User: The target is a thioredoxin family protein from Pseudomonadota, and the binder is a nanobody. How does the starting design sit on it?

Target: MKSVVRHAFAASLLLASCWSQALTLAPYSQSALAAAQKAGAPVVLHFHANWCPTCRAQDKAFEALKADPSLNVTLMQVDYDKEKALEKQMHVTAQSTLIVLHGATERSRSTGETDPARLKSTLQSAL

Starting design: QVKLQESGGGLVQPGGSLRLSCASSVPVSSLFVVGWYRQAPGKQRELVAGISRGGTINYADSVKGRFTISRDDAKNTVFLQMNSLTTEDTAVYYCNAFLISGRGIYEYWGQGTQVTVSS

A model of the two together, with the target as the first chain:
Amino acid sequence: MKSVVRHAFAASLLLASCWSQALTLAPYSQSALAAAQKAGAPVVLHFHANWCPTCRAQDKAFEALKADPSLNVTLMQVDYDKEKALEKQMHVTAQSTLIVLHGATERSRSTGETDPARLKSTLQSAL
Amino acid sequence: QVKLQESGGGLVQPGGSLRLSCASSVPVSSLFVVGWYRQAPGKQRELVAGISRGGTINYADSVKGRFTISRDDAKNTVFLQMNSLTTEDTAVYYCNAFLISGRGIYEYWGQGTQVTVSS
Repeated sequence: MKSVVRHAFAASLLLASCWSQALTLAPYSQSALAAAQKAGAPVVLHFHANWCPTCRAQDKAFEALKADPSLNVTLMQVDYDKEKALEKQMHVTAQSTLIVLHGATERSRSTGETDPARLKSTLQSAL
Repeated sequence: QVKLQESGGGLVQPGGSLRLSCASSVPVSSLFVVGWYRQAPGKQRELVAGISRGGTINYADSVKGRFTISRDDAKNTVFLQMNSLTTEDTAVYYCNAFLISGRGIYEYWGQGTQVTVSS
């Protein structure tokens, strides 16, 4: 693999084929979550508000983690102020909550975590 | 706009095989989840098989062991190989996909292809 400036990114794309899947950030949608669960796809729900400092710290960590090709996980950002039905269904009471799903099974959850290493471990647990 | 085009449907005898294709106007490697659904007359549309971008696969119980979903990134196509077909498999088969764009997540459907299993 060739490296250039910013190389670790730009040149390769390369170390892996187009099947190399990295962390994908997406807005929550009920139909997309249902489709992911039916396909057994690993998903993490991130209950998020723009006014939440903890959520912003988490966002920064997740942006950096997009460079890690081993994290083949979809992180769905759930608007905490709008998605009240999902919050009730999942028993979520605070923004910054992460819920780890593998298919239909909840594997873990956390609230308020900002340490990048612990956040990475959380994403890995969906795999 | 993503366009999904199904093909490969038709008339087949019980016990026969068909291979459905879902061609995509965008790289299938960019599609978050691709699924095959079917709708028989008078019934609700149901999932048959799904494949995630990472290659995770799931099947409806009624088709496990008989159907195989696969993805060919070079051809921009998702396939459904259907073996050991029965009359219960008669339906319109639809391709469904989600695309994640920086502005949201978008759902697309094909127009469907008819599969008829009859003796």

Model: All structures and binding changes here are computed predictions, not experimental observations. Numbering runs sequentially along each chain, without an antibody scheme.

The nanobody covers an alanine-rich helix and neighbouring strands and loops. In CDR1, Phe32 rests on target Ala36, Thr74 and Met76, and Val33 on Ala35. Framework Leu47 meets target Lys38. In CDR2, Ser52 and Thr56 lie against target Ala41 and Gly40, respectively. Binder Arg53 hydrogen-bonds to target Gln21 and Thr24, and binder Asn58 to the backbone of Lys38. From CDR3, Phe98, Ile100 and Ile105 together cover target Thr24, Ala26, Ser31, Ala32 and Ala35.

User: Trial 1 is S52L, at the serine against target Ala41. What happens?

Model: Predicted affinity decreases sharply, and no reliable pose emerges. Leucine may be too bulky for CDR2 as it sits here. The starting design stays.

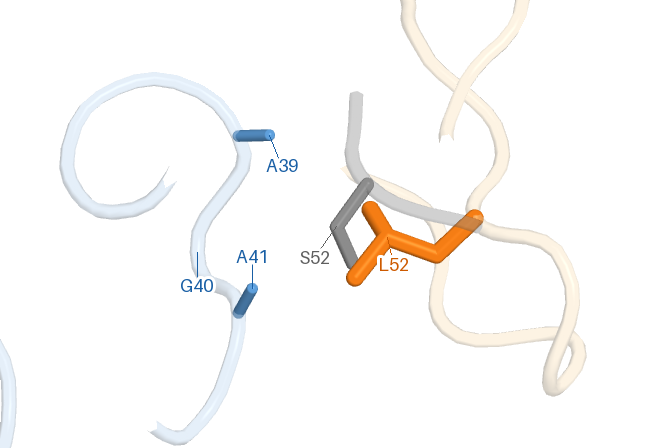
S52L beside target Ala39, Gly40 and Ala41, with the old side chain gray, the new one orange and target residues blue. Dashes in these pictures mark polar contacts in a single prediction; the text goes by what most predictions agree on, which may be fewer bonds.

User: Trial 2 is G54T, where the glycine only grazes target Asn72.

Model: This design is predicted to bind better and becomes the best design so far. Thr54 settles against Asn72, probably supplying contact surface that glycine, with no side chain, cannot.

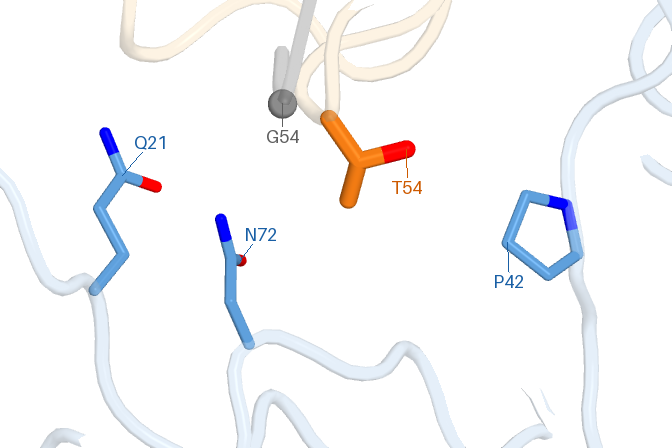
G54T with target Gln21, Pro42 and Asn72.

User: Trial 3 adds V33F, R53G and G104T. Binder Val33 skims target Ala35, Ala36 and Ala39, Arg53 contacts target Gln21 and hydrogen-bonds to Thr24, and Gly104 brushes target Pro27.

Model: The modelled interaction gets much weaker, with no dependable pose, so all three are dropped. Crowding at the helix or loss of the arginine's contacts could be responsible, but the effects cannot be separated.

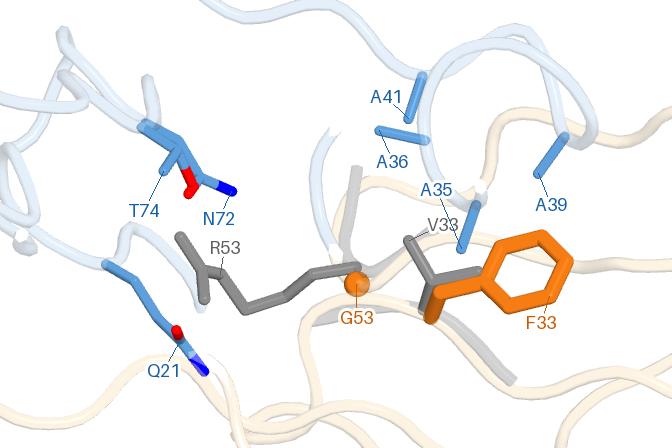
R53G and V33F overlaid on the earlier pose, near target Gln21, Ala35, Ala36 and Asn72.

User: Trial 4 changes that same glycine near target Pro27, with G104Q alone.

Model: Predicted affinity increases, and G104Q joins G54T in the best design so far. Gln104 still only brushes Pro27, but binder Arg103 gains a salt bridge to target Glu63. The benefit may be indirect, since replacing a flexible glycine can change how a loop presents neighbouring side chains.

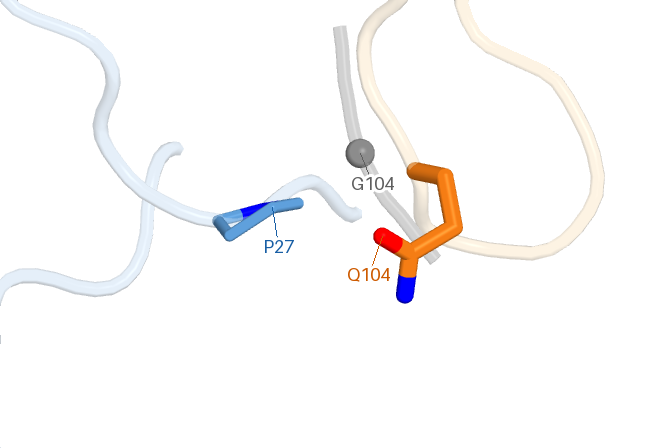
G104Q beside target Pro27.

User: Trial 5 combines R53T, N58F and F98W. Binder Arg53 now hydrogen-bonds to target Gln21, Thr24 and Asn72, Asn58 bonds to the target's Lys38 backbone, and Phe98 covers target Ser31, Ala32 and Ala35.

Model: Together they are predicted to destabilize the complex severely and are discarded. No pose is trustworthy enough to inspect. Lost hydrogen bonds and larger rings against the helix are both plausible causes.

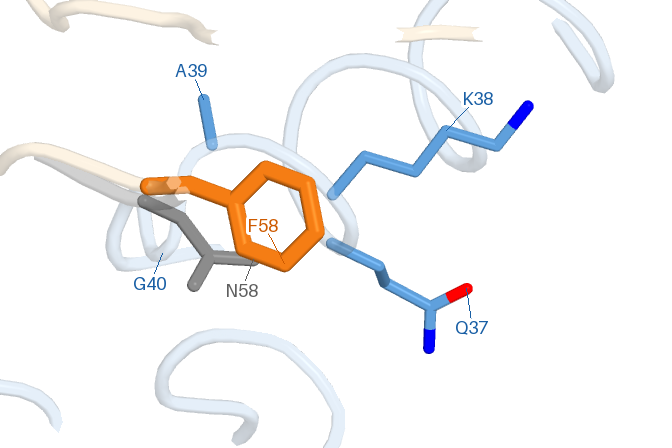
N58F overlaid on the earlier pose, with target Gln37, Lys38, Ala39 and Gly40.

User: Trial 6 repeats S52L, now with Thr54 and Gln104 in the binder. Ser52 still lies against target Ala41.

Model: It is predicted to bind far worse, again without a credible pose. The two retained mutations apparently make no room for leucine, so serine stays.

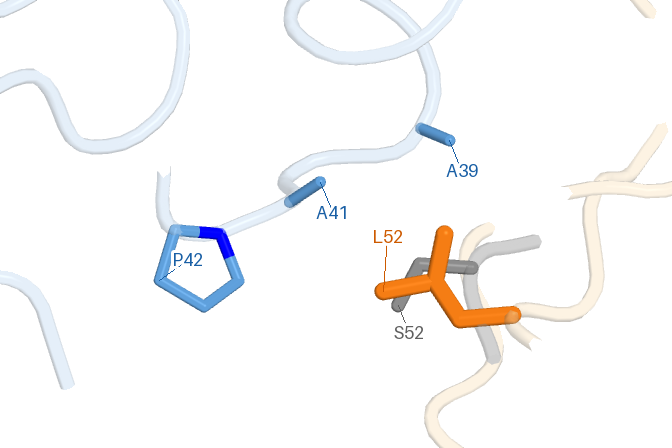
S52L with target Ala39, Ala41 and Pro42.

User: Trial 7 is R53L, I100L and R103V. Binder Arg53 has the same hydrogen bonds, and Ile100 rests on target Thr24 and Ala26. Binder Arg103 touches target Leu25 and pairs with Glu63, though it is near the like-charged Lys66.

Model: There is a large decrease in predicted affinity, and the set is rejected. The placement is uncertain, but losing both arginines' polar contacts probably outweighs any relief from charge repulsion.

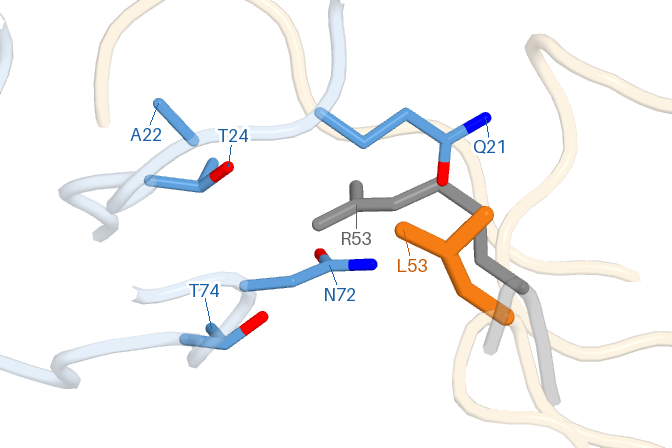
R53L overlaid on the earlier pose, near target Gln21, Thr24 and Asn72.

User: Trial 8 is N58W. The asparagine touches target Lys38 and Ala39 and hydrogen-bonds to the Lys38 backbone.

Model: The modelled interaction gets weaker, so Asn58 stays. Tryptophan touches both residues but loses the hydrogen bond. Binder Thr54 and Thr56 gain packing against target Pro42 and Gly40, which seemingly does not offset the lost bond and the cost of fitting such a large ring.

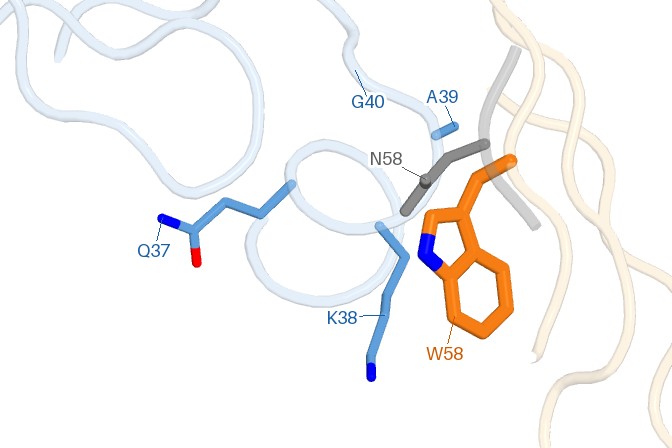
N58W with target Gln37, Lys38, Ala39 and Gly40.

User: Trial 9 brings F32T, R53K and T56L. Binder Phe32 covers target Ala36, Val43, Thr74 and Met76, Arg53 bonds as before, and Thr56 hydrogen-bonds to the backbone of target Ala39 and Gly40.

Model: This variant is predicted to bind much worse, finds no convincing pose and is set aside. Any of the three could contribute: threonine offers less surface than phenylalanine, lysine keeps arginine's charge without its hydrogen-bonding geometry, and leucine has no hydroxyl.

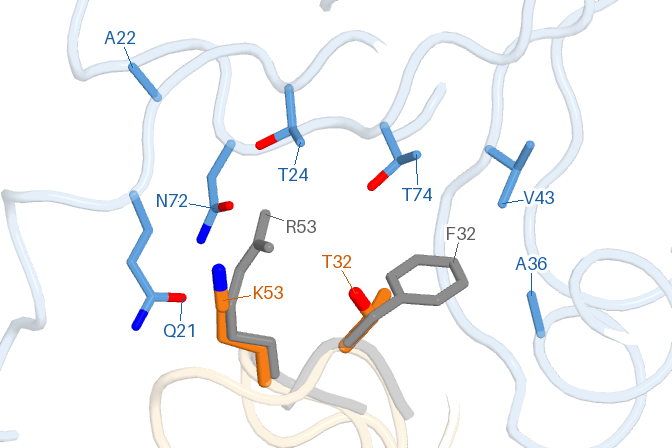
F32T and R53K overlaid on the earlier pose, near target Gln21, Thr24, Ala36, Val43 and Thr74.

User: Trial 10 is G50W, at a glycine in faint contact with target Ala39.

Model: The mutation is predicted to destabilize the complex greatly, leaving its arrangement unresolved. The end of the target helix likely comes too close to admit tryptophan. Glycine is kept.

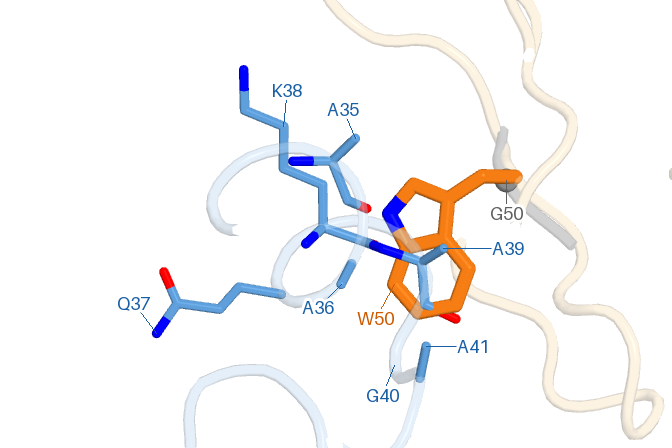
G50W overlaid on the earlier pose, alongside target Ala35 through Ala41.

User: Trial 11 is R53F alone, replacing the arginine bonded to target Gln21, Thr24 and Asn72.

Model: Predicted affinity decreases steeply, with no reliable pose, and Arg53 remains. A phenyl ring cannot make those hydrogen bonds, which suggests that bulk alone does not satisfy this polar patch.

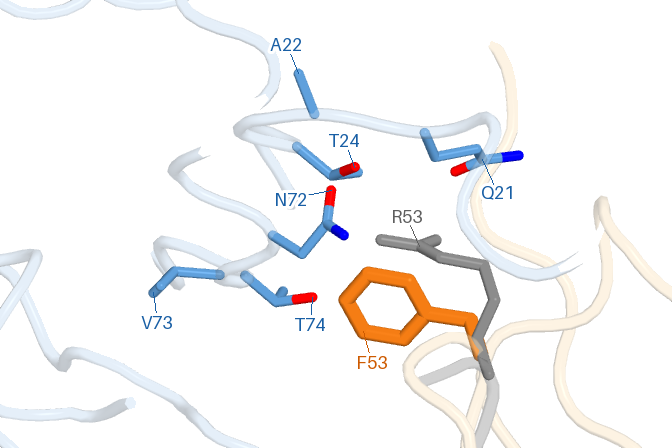
R53F near target Gln21, Thr24, Asn72 and Thr74.

User: Trial 12 combines F32Q, T56M and I57W. Binder Phe32 covers the patch around target Met76, Thr56 bonds to the target backbone, and Ile57 just reaches target Ala39.

Model: The modelled interaction gets far weaker, and none is carried forward. Without a clear pose the cause is uncertain, as the set removes an aromatic ring and a hydroxyl while adding bulk.

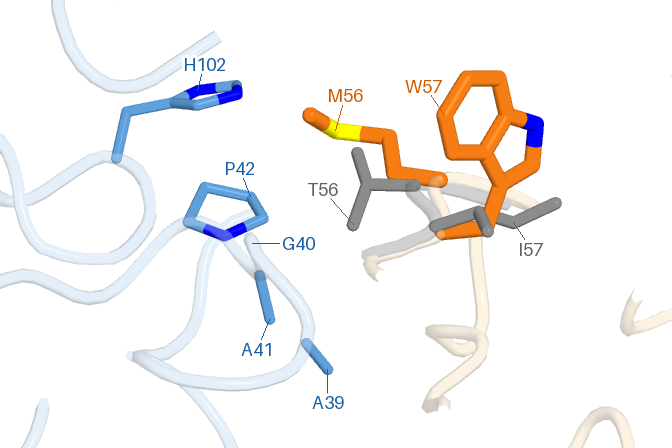
T56M and I57W overlaid on the earlier pose, near target Ala39, Gly40, Pro42 and His102.

User: Trial 13 is V33W. The valine now sits against target Ala35 and Ala36.

Model: The nanobody is predicted to bind far worse and cannot be placed reliably, so valine stays. These alanines probably form a close, shallow surface with no pocket for a large ring.

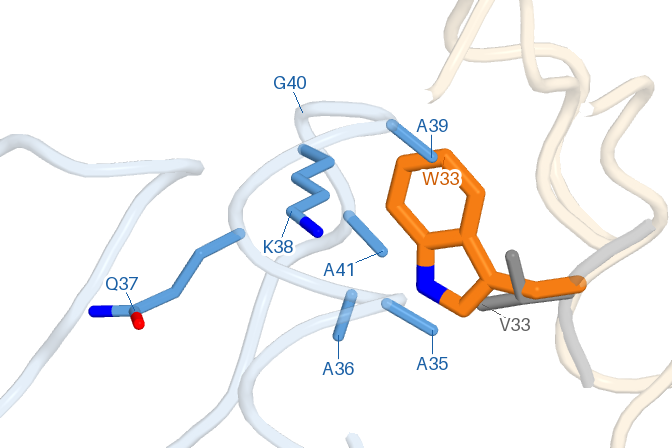
V33W overlaid on the earlier pose, alongside target Ala35 through Ala41.

User: Trial 14 is N58Y, at the asparagine that bonds to target Lys38 and touches Ala39.

Model: Predicted affinity is about unchanged, and Asn58 is retained. Tyrosine leans on Lys38 but loses the hydrogen bond and the Ala39 contact, while binder Thr54 and Thr56 gain packing against target Pro42 and Gly40. The trade may break even because tyrosine is easier to accommodate than tryptophan.

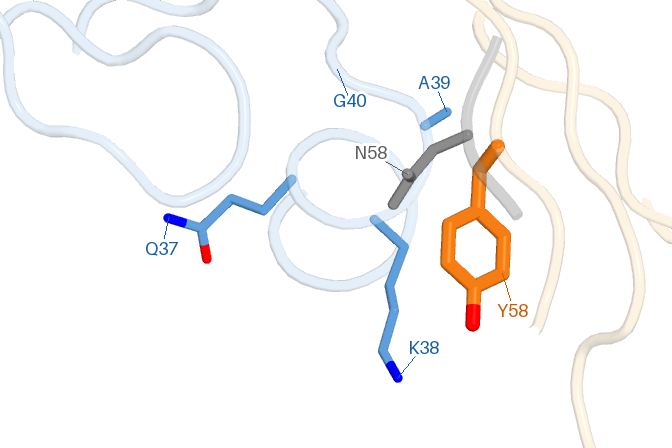
N58Y with target Gln37, Lys38, Ala39 and Gly40.

User: Trial 15 is T56Q. The threonine hydrogen-bonds to the backbone of target Ala39 and Gly40.

Model: The modelled interaction holds roughly steady, and the best design so far keeps threonine. Glutamine lies against target Gly40 and Pro42, and that packing may make up for the lost bonds.

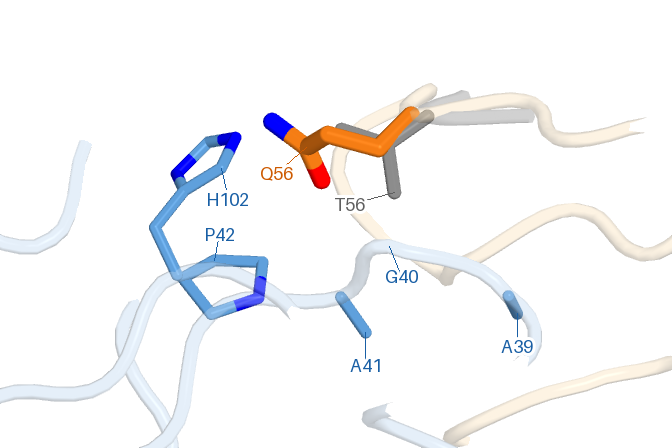
T56Q near target Ala39, Gly40, Pro42 and His102.

User: Trial 16 combines S29T, S52L and T54P. Binder Ser29 grazes target Gln21, Ser52 lies against target Ala41, and Thr54 rests on target Asn72.

Model: The combination is predicted to stabilize the complex and becomes the best design so far. The pose shifts. Leu52 packs against Ala41, Thr29 has no consistent target contact, and Pro54 lightly touches target Ser20, Gln21, Ala22, Thr24 and Asn72. Binder Phe32 gains target Thr24 and Ala26 but loses Val43, and binder Ile100 gains target Pro27. Binder Val33 and Arg53 lose their packing against target Ala36 and Gln21, respectively.

Proline may reshape CDR2 so that leucine now fits, but neither T54P nor S29T is tested alone, so the credit belongs to the set.

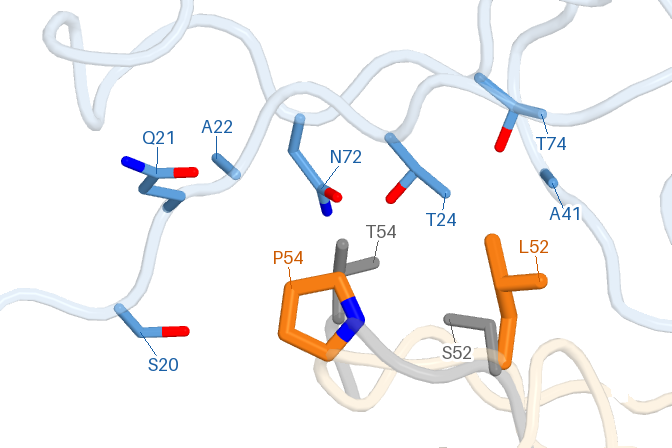
T54P and S52L with the old binder overlaid on the new pose, near target Gln21, Thr24, Ala41 and Asn72.

User: Which design is best overall?

Model: It is the one from trial 16: QVKLQESGGGLVQPGGSLRLSCASSVPVTSLFVVGWYRQAPGKQRELVAGILRPGTINYADSVKGRFTISRDDAKNTVFLQMNSLTTEDTAVYYCNAFLISGRQIYEYWGQGTQVTVSS

It differs from the start by S29T, S52L, G54P and G104Q. It is predicted to bind far better than the starting design, with a confidently modelled interface.

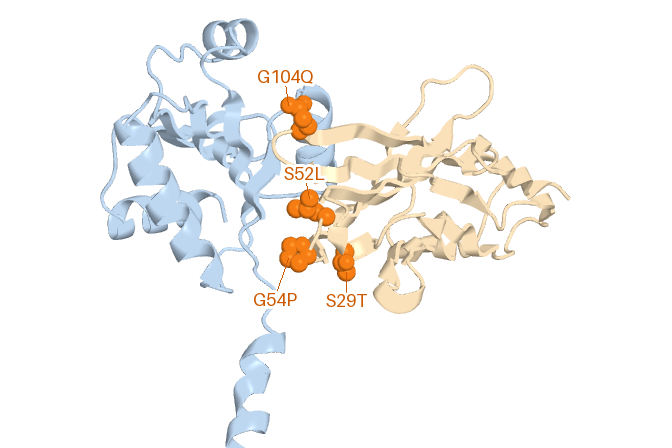
The final complex, with the target pale blue, the binder pale orange and side chains that differ from the start as orange spheres.

User: What does this target want from a binder?

Model: The predictions favor close hydrophobic packing over the target's helix and adjoining strands. Binder Phe32 spans target Thr24, Ala26, Ala36, Thr74 and Met76, supported by the binder's aromatic Phe98 and aliphatic Val33, Leu47, Ile100 and Ile105. Polar side chains add hydrogen bonds, from binder Asn58 to the target's Lys38 backbone, Thr56 to target Asn72, and Glu107 to target Ser31. Tyrosine at binder position 58 and glutamine at 56 are tolerated, and glutamine is favored over glycine at 104.

They also favor keeping binder Arg53. Every variant replacing it is predicted to bind far worse, although only R53F isolates the position and the arginine is not among the final design's main contacts.

The predictions argue against tryptophan at binder positions 33 and 50 and, less strongly, at 58. At 52 they disfavor leucine on its own but accept it alongside Thr29 and Pro54, so that side chain is best chosen together with the loops around it.